Student: The target is PTS glucose transporter subunit IIA from Corynebacterium: MNAALAGAATGTRTERSTDSPAAQPQDHGPLEVRAPIPGTVIPLSQVEDKTFASETVGRGLAIRPEQGVLEAVAPVSGRIMQLFPHAFAIMTDDRIGVLVHLGIDTVELNGQGFTVHAAKGDHVVQGQPIVTYDVPAVAAAGRPTTVPVVVMDSRRMEITMASEPAENESVTTMRPLFSVEKPTPRG

The starting binder is: MSEEGLSEEELEERVMELKEEIAELNLEISELIRRLPEGYDESYIKAMEGYVKQALLRTDPATAIAILRYFTEAFKRVKREVEEKLAKQ

Modelled complex:
Amino acid sequence: MNAALAGAATGTRTERSTDSPAAQPQDHGPLEVRAPIPGTVIPLSQVEDKTFASETVGRGLAIRPEQGVLEAVAPVSGRIMQLFPHAFAIMTDDRIGVLVHLGIDTVELNGQGFTVHAAKGDHVVQGQPIVTYDVPAVAAAGRPTTVPVVVMDSRRMEITMASEPAENESVTTMRPLFSVEKPTPRG
Amino acid sequence: MSEEGLSEEELEERVMELKEEIAELNLEISELIRRLPEGYDESYIKAMEGYVKQALLRTDPATAIAILRYFTEAFKRVKREVEEKLAKQ
Repeated sequence: MNAALAGAATGTRTERSTDSPAAQPQDHGPLEVRAPIPGTVIPLSQVEDKTFASETVGRGLAIRPEQGVLEAVAPVSGRIMQLFPHAFAIMTDDRIGVLVHLGIDTVELNGQGFTVHAAKGDHVVQGQPIVTYDVPAVAAAGRPTTVPVVVMDSRRMEITMASEPAENESVTTMRPLFSVEKPTPRG
Repeated sequence: MSEEGLSEEELEERVMELKEEIAELNLEISELIRRLPEGYDESYIKAMEGYVKQALLRTDPATAIAILRYFTEAFKRVKREVEEKLAKQ
């Protein structure tokens, strides 16, 4: 009668009765993307780069960072598939790529204003420090400091905005920003 | 760090290398698919190709590299799927 043994063992695979053969169950729960830095949330349309603003890179949000020397953390757990002083991308186990871009046109600063704490190929956990971002230094160099947080290839994905911060809301590091669901898996 | 301190010119060279890798993967995938008697649903491949082209039009080279690496892994996965289907013939 202590069914906790059997019930707990099947809880992750417990199926409700399927409604119809055409219904597609989710493989996983939605991926929660959290704020990599503290600041003020703005829509991508306000980013000072047309490629981010048009969502050509992907859907998501941006953060106008607080002043100061900030620690940019992993917004999701996964493997760093690319790391530059001014930008990093993490691939989750579910093959969702999340790009954090620190400032605009900051590739031209050749690493000035940034200190890297991880490497390409590292497995990181959500909240793990990746780059120290010296926001005043980037601003003094004449670059916008805005930080897009985008999901690459997300024109095919549903991004759910429930429970995320409102436009112009201040957020702290690790505040939930948005959730991502993949479309029905192939095969 | 191999790519951490690259100049913009070096980043652009890396972009071109990754574009060539993707183009080669796409040709290999197309050749493999032609060998499948049942065919293969190419809608995902075509959507990825369109997105890659559009996303790279005015994207800085560091951002382009991140996008291209994401899609390189996606195309490699597709190639393995097609190869597995061929091996079952």

Tutor: All structures and outcomes here are a structural model's predictions, plausible but unverified by experiment.

Student: Does changing the binder's alanine 62 to threonine, tyrosine 70 to lysine and glutamate 81 to tyrosine hurt or help?

Tutor: It hurts predicted binding badly, so the starting design stays. Binder Ala62 lies against target Phe84 and Val107, and Tyr70 against target Met81, Met91 and Met152. The variant has no reliable placement, perhaps because lysine puts a charge among those nonpolar methionines.

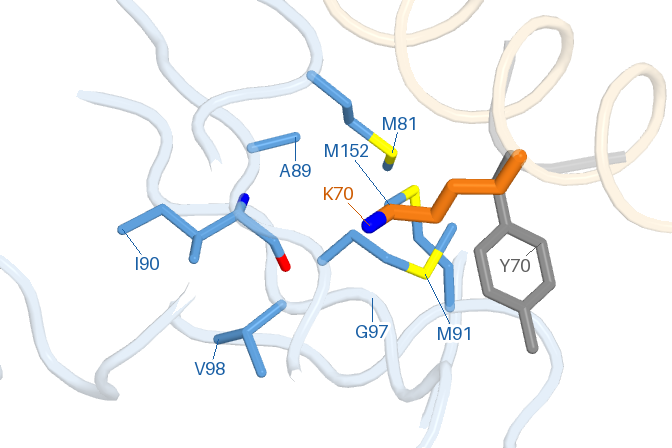
Tyrosine 70 to lysine, overlaid on the earlier pose near target Met81, Met91 and Met152, with the old side chain gray, the new orange and target residues blue. Throughout, dashed lines are the polar contacts of just the one model drawn; the discussion ignores those that don't recur across predictions.

Student: Does binding go down with glutamate 3 to aspartate, threonine 63 to valine and phenylalanine 71 to methionine?

Tutor: No, it is predicted to rise greatly, making this the best design so far. Asp3 keeps a hydrogen bond to target Gln82 but loses the salt bridge to Lys120. Val63 gives up a hydrogen bond to target His101 and grazes Phe52, Val57 and Leu99, while Met71 still meets target Asp153. Valine may suit its nonpolar neighbours, but the contacts do not clearly explain the gain.

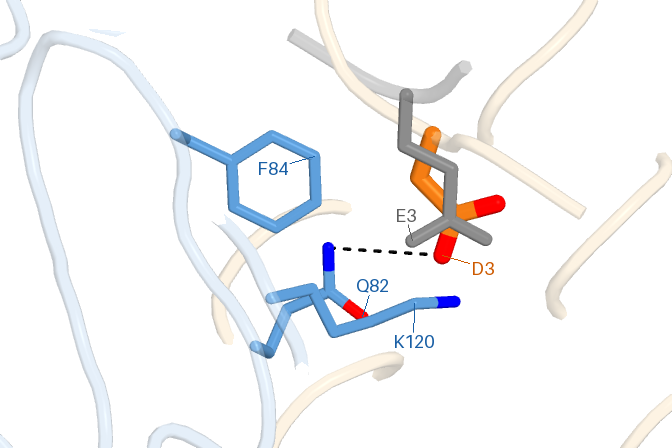
Glutamate 3 to aspartate, near target Gln82, Phe84 and Lys120.

Student: What happens to target engagement with aspartate 3 to serine, tyrosine 44 to aspartate, arginine 58 to glutamine and alanine 66 to aspartate?

Tutor: It is predicted to become much weaker, with no dependable binding position. Tyr44, on the binder's second helix, leans on target Arg156 and Arg186, and Ala66, on the third, faces target Leu99 and Met152. Losing the ring or burying a charge could each be costly.

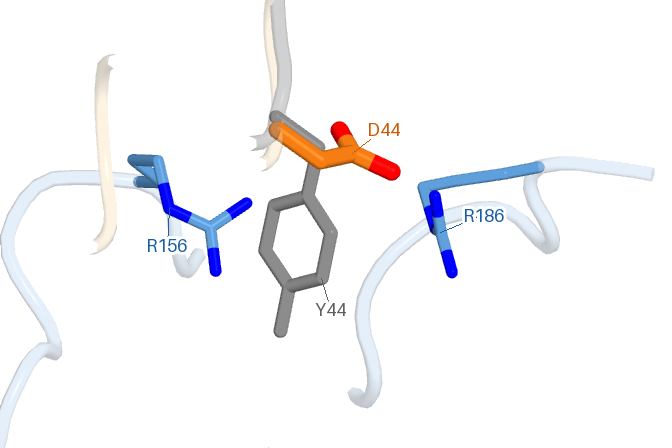
Tyrosine 44 to aspartate, on the earlier pose near target Arg156 and Arg186.

Student: Do aspartate 3 to glutamate, serine 43 to glutamate, aspartate 60 to asparagine and alanine 74 to tyrosine make it bind better?

Tutor: No, modelled binding is far worse. Asp3 contacts target Gln82 and Phe84, and Asp60 target Val107, while the other two positions lack steady partners. The new contacts are uncertain, leaving the cause open.

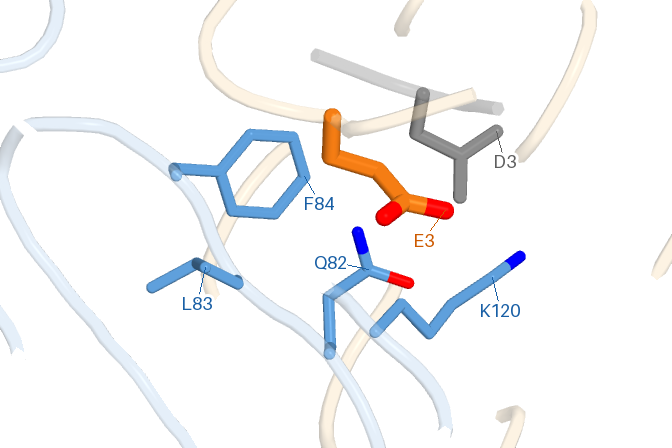
Aspartate 3 to glutamate, on the earlier pose near target Gln82 and Phe84.

Student: Do tyrosine 44 to glutamate and aspartate 60 to threonine help or hurt?

Tutor: They are expected to hurt greatly, and no clear bound arrangement emerges. Glutamate removes the ring beside target Arg156 and Arg186, and threonine removes a loop charge near target Val107. Either might matter.

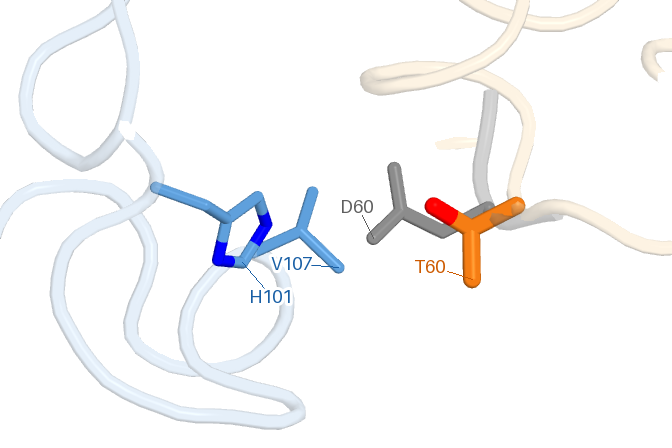
Aspartate 60 to threonine, on the earlier pose near target His101 and Val107.

Student: Does binding fall after tyrosine 44 to alanine, valine 63 to proline, isoleucine 65 to leucine and tyrosine 70 to leucine?

Tutor: Yes, predicted binding falls steeply, and the placement becomes uncertain. Proline may disturb the binder's third helix, while the leucines reshape side chains that fit against target Phe84 and Met91.

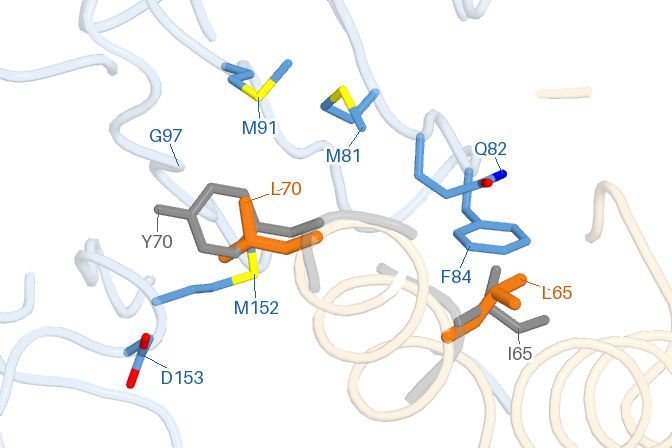
Tyrosine 70 to leucine and isoleucine 65 to leucine, on the earlier pose near target Phe84 and Met91.

Student: How do tyrosine 51 to tryptophan and isoleucine 65 to tyrosine affect engagement?

Tutor: It is expected to be far weaker, without a trustworthy fit. Binder Tyr51 hydrogen-bonds to the backbone of target Val57 and Asp153, and Ile65 rests on target Gln82 and Phe84. Tryptophan lacks tyrosine's hydroxyl, and both replacements may be too bulky.

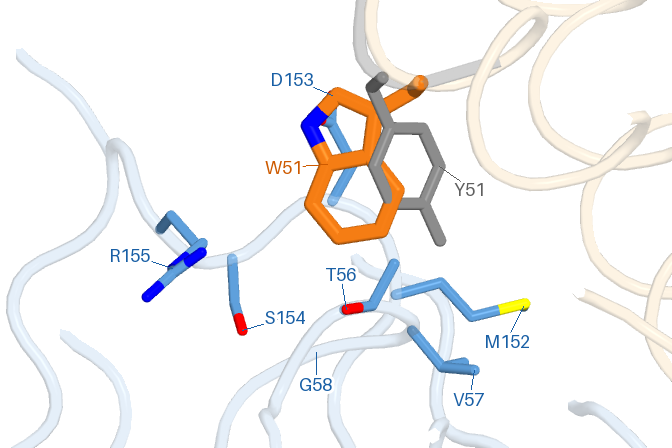
Tyrosine 51 to tryptophan, on the earlier pose near target Val57 and Asp153.

Student: Is binding better with leucine 11 to glutamate and isoleucine 67 to valine?

Tutor: No, computed binding stays about the same, and neither is kept. Position 11 loosens its contact with target Phe84, as does 67 with target Val57. Binder Val63 now settles against that valine, possibly compensating.

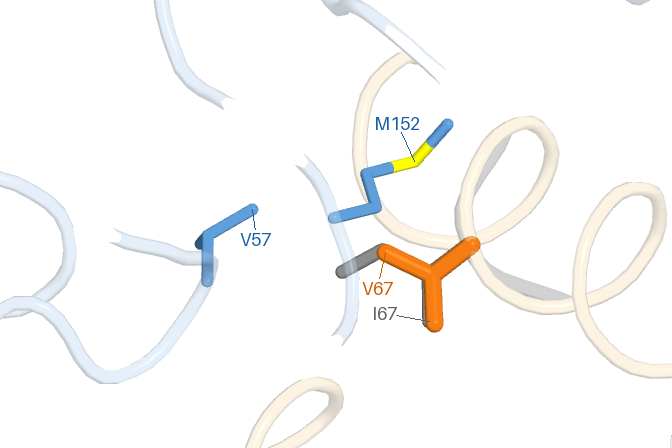
Isoleucine 67 to valine, near target Val57 and Met152.

Student: Do alanine 62 to lysine and glutamate 81 to serine hurt or help?

Tutor: They hurt severely in the prediction, leaving no convincing complex. A long, charged lysine may not fit where Ala62 meets target Phe84, and serine cannot keep Glu81's salt bridge to target Arg186.

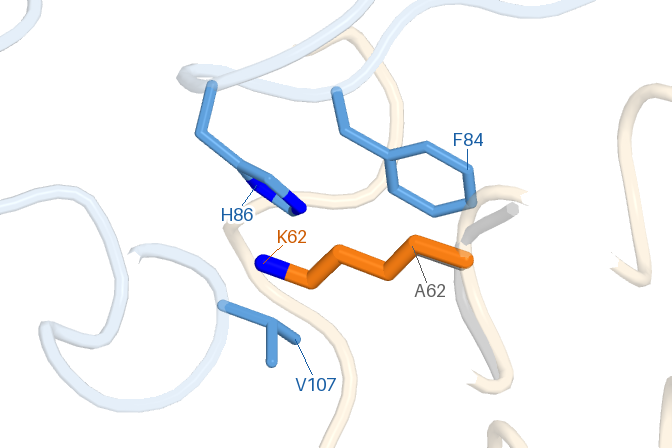
Alanine 62 to lysine, on the earlier pose near target Phe84, His86 and Val107.

Student: Does binding drop with aspartate 60 to glutamate and alanine 66 to isoleucine?

Tutor: No, predicted binding rises, and both join the best design so far. The longer Glu60 keeps contact with target Val107 and gains hydrogen bonds to His86 and His101. Where Ala66 only skims the surface, Ile66 nestles against target Gln82, Phe84, Ala87, Phe88, Leu99 and Met152. Extra reach and a better-filled hollow may both contribute.

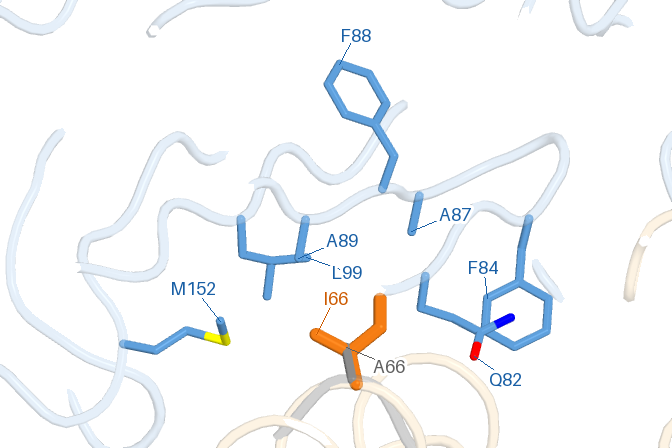
Alanine 66 to isoleucine, near target Phe84, Leu99 and Met152.

Student: What follows for engagement from glutamate 4 to arginine, tyrosine 44 to histidine and tyrosine 70 to tryptophan?

Tutor: A large loss is predicted, with no settled binding position. Binder Glu4 and Tyr44 make little contact, so suspicion falls on Tyr70, whose space among target Met81, Met91 and Met152 may not accept a double ring.

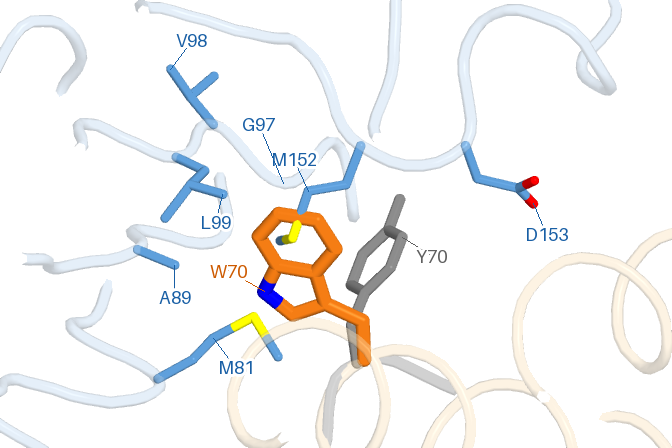
Tyrosine 70 to tryptophan, on the earlier pose near target Met81, Gly97 and Met152.

Student: Do glutamate 60 to leucine and isoleucine 65 to methionine improve binding?

Tutor: No, it is modelled as much worse, and the new contacts are unclear. Leucine cannot hydrogen-bond to target His86 and His101, and flexible methionine may sit less snugly on target Phe84.

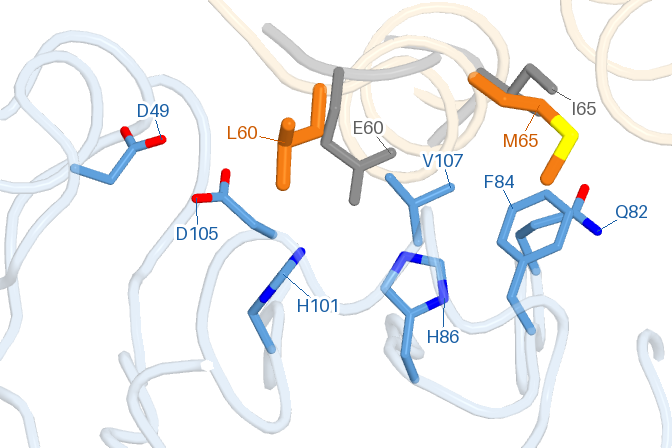
Glutamate 60 to leucine and isoleucine 65 to methionine, on the earlier pose near target Phe84, His86 and His101.

Student: Do alanine 47 to tryptophan, tyrosine 51 to asparagine, alanine 62 to phenylalanine and isoleucine 66 to tyrosine help or hurt?

Tutor: They hurt predicted binding greatly, and the binder cannot be reliably placed. Three new rings may crowd target Arg156 and Phe84, while asparagine is probably too short to keep Tyr51's bonds to the target backbone.

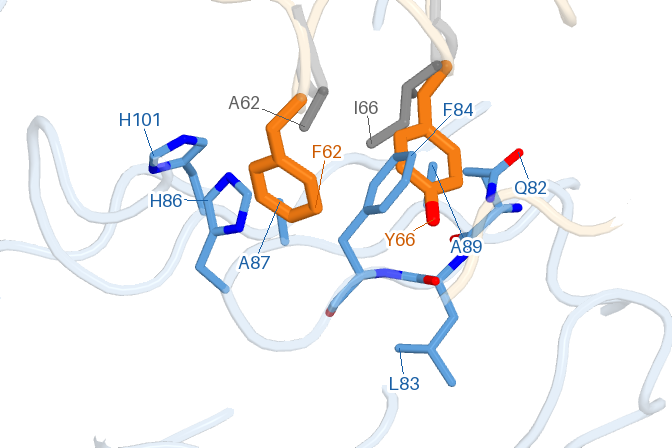
Isoleucine 66 to tyrosine and alanine 62 to phenylalanine, on the earlier pose near target Phe84 and His86.

Student: Does binding decline with tyrosine 44 to tryptophan and tyrosine 70 to phenylalanine?

Tutor: No, it is predicted to stay roughly level, and neither is adopted. Trp44 has no steady partner. Phe70 loses the hydrogen bonds to the backbone of target Arg95 and Gly97 but stays among the methionines, suggesting the ring matters more than the hydroxyl.

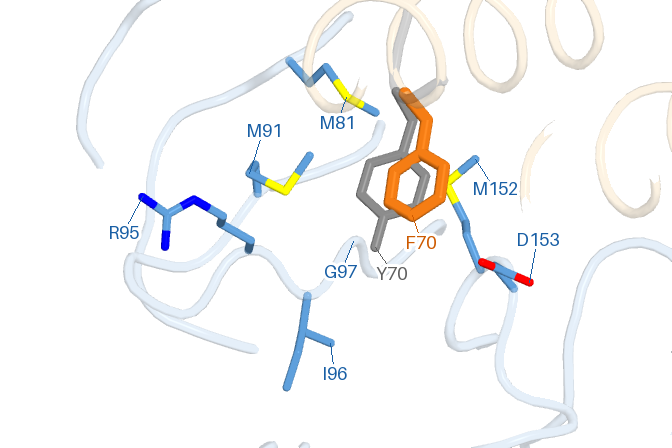
Tyrosine 70 to phenylalanine, near target Met81, Met91 and Met152.

Student: How does engagement respond to glutamate 60 to glutamine and alanine 62 to isoleucine?

Tutor: It is expected to weaken sharply. Gln60 loses the bonds to target His86 and His101, although Ile62 touches target His86 and Val107 as well as Phe84. The histidines may prefer a charged partner, or isoleucine may push the binder's loop away.

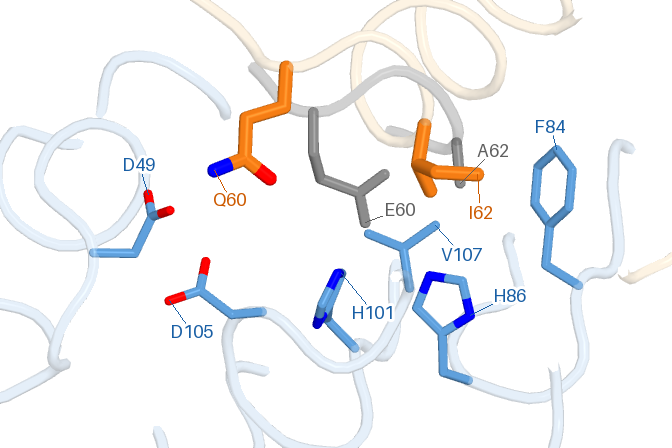
Alanine 62 to isoleucine and glutamate 60 to glutamine, near target Phe84, His86 and His101.

Student: Does it bind better with tyrosine 44 to phenylalanine, alanine 47 to glutamate and arginine 77 to tyrosine?

Tutor: No, computed binding is worse. Phe44 meets target Arg186, and Tyr77 removes a like charge beside target Arg95. Glu47 gains a salt bridge to target Arg156 but approaches Asp153, whose repulsion may outweigh those gains.

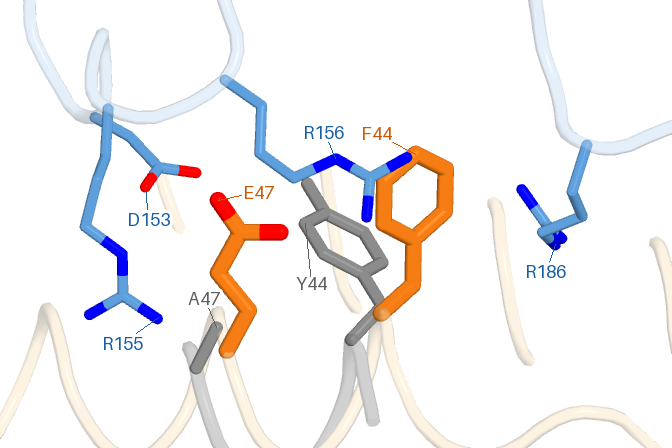
Alanine 47 to glutamate and tyrosine 44 to phenylalanine, near target Asp153, Arg156 and Arg186.

Student: Do aspartate 3 to glutamate, arginine 58 to methionine, glutamate 60 to phenylalanine and threonine 72 to isoleucine hurt or help?

Tutor: They hurt predicted binding heavily, and where the binder sits becomes unclear. Beforehand, Asp3 hydrogen-bonds to target Gln82, the backbone of Arg58 bonds to target Thr51, and Thr72 has no regular partner. Phenylalanine cannot keep Glu60's bonds to target His86 and His101, which may explain the loss.

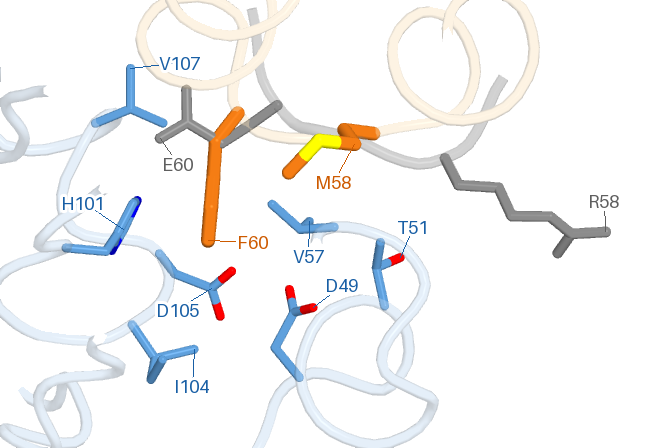
Glutamate 60 to phenylalanine and arginine 58 to methionine, on the earlier pose near target Thr51, His101 and Val107.

Student: Does binding go down with alanine 55 to serine, arginine 58 to glycine, arginine 69 to glutamate and alanine 74 to lysine?

Tutor: No, predicted binding goes up, and all are kept. Glu69 retains the hydrogen bond to target Gln82 and replaces a like-charge encounter with Lys120 by a salt bridge. Lys74 adds another to target Asp153. Ser55 brushes target Thr56 and Val57, and Gly58 loses a backbone bond to target Thr51. Charge pairing seems the likeliest explanation, though no substitution is isolated.

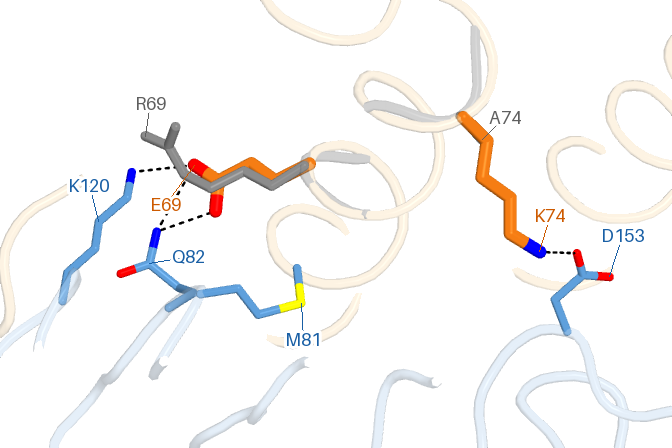
Arginine 69 to glutamate and alanine 74 to lysine, near target Gln82, Lys120 and Asp153.

Student: Which design is best overall?

Tutor: That last variant, which is predicted to bind far better than the start. It carries Asp3, Ser55, Gly58, Glu60, Val63, Ile66, Glu69, Met71 and Lys74, and its sequence is: MSDEGLSEEELEERVMELKEEIAELNLEISELIRRLPEGYDESYIKAMEGYVKQSLLGTEPAVAIIILEYMTEKFKRVKREVEEKLAKQ

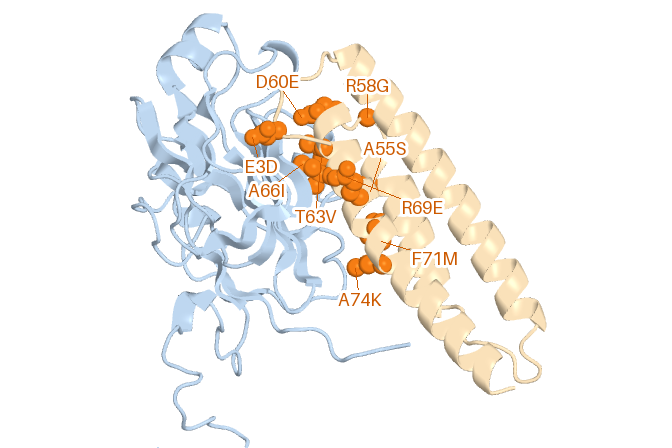
The whole final complex, with the target pale blue, the binder pale orange and the side chains that differ from the start as orange spheres.

Student: What does this target want from a binder?

Tutor: The predictions favor a nonpolar face on the binder's third helix: a small Ala62 and a branched Ile65 against target Phe84, Val63 near target Val57, Ile66 filling the hollow by target Leu99 and Met152, and a single aromatic ring at 70 among the target's methionines. Around it, they favor Tyr51 bonding to the target backbone, Glu60 reaching target His86 and His101, a negative charge at 69 for target Lys120 and a positive one at 74 for target Asp153.

They disfavor variants that put charges or proline in that face, enlarge position 62, replace Tyr51 or Ile65, or remove the acid at 60. Because the substitutions come in groups, each of these preferences remains an inference.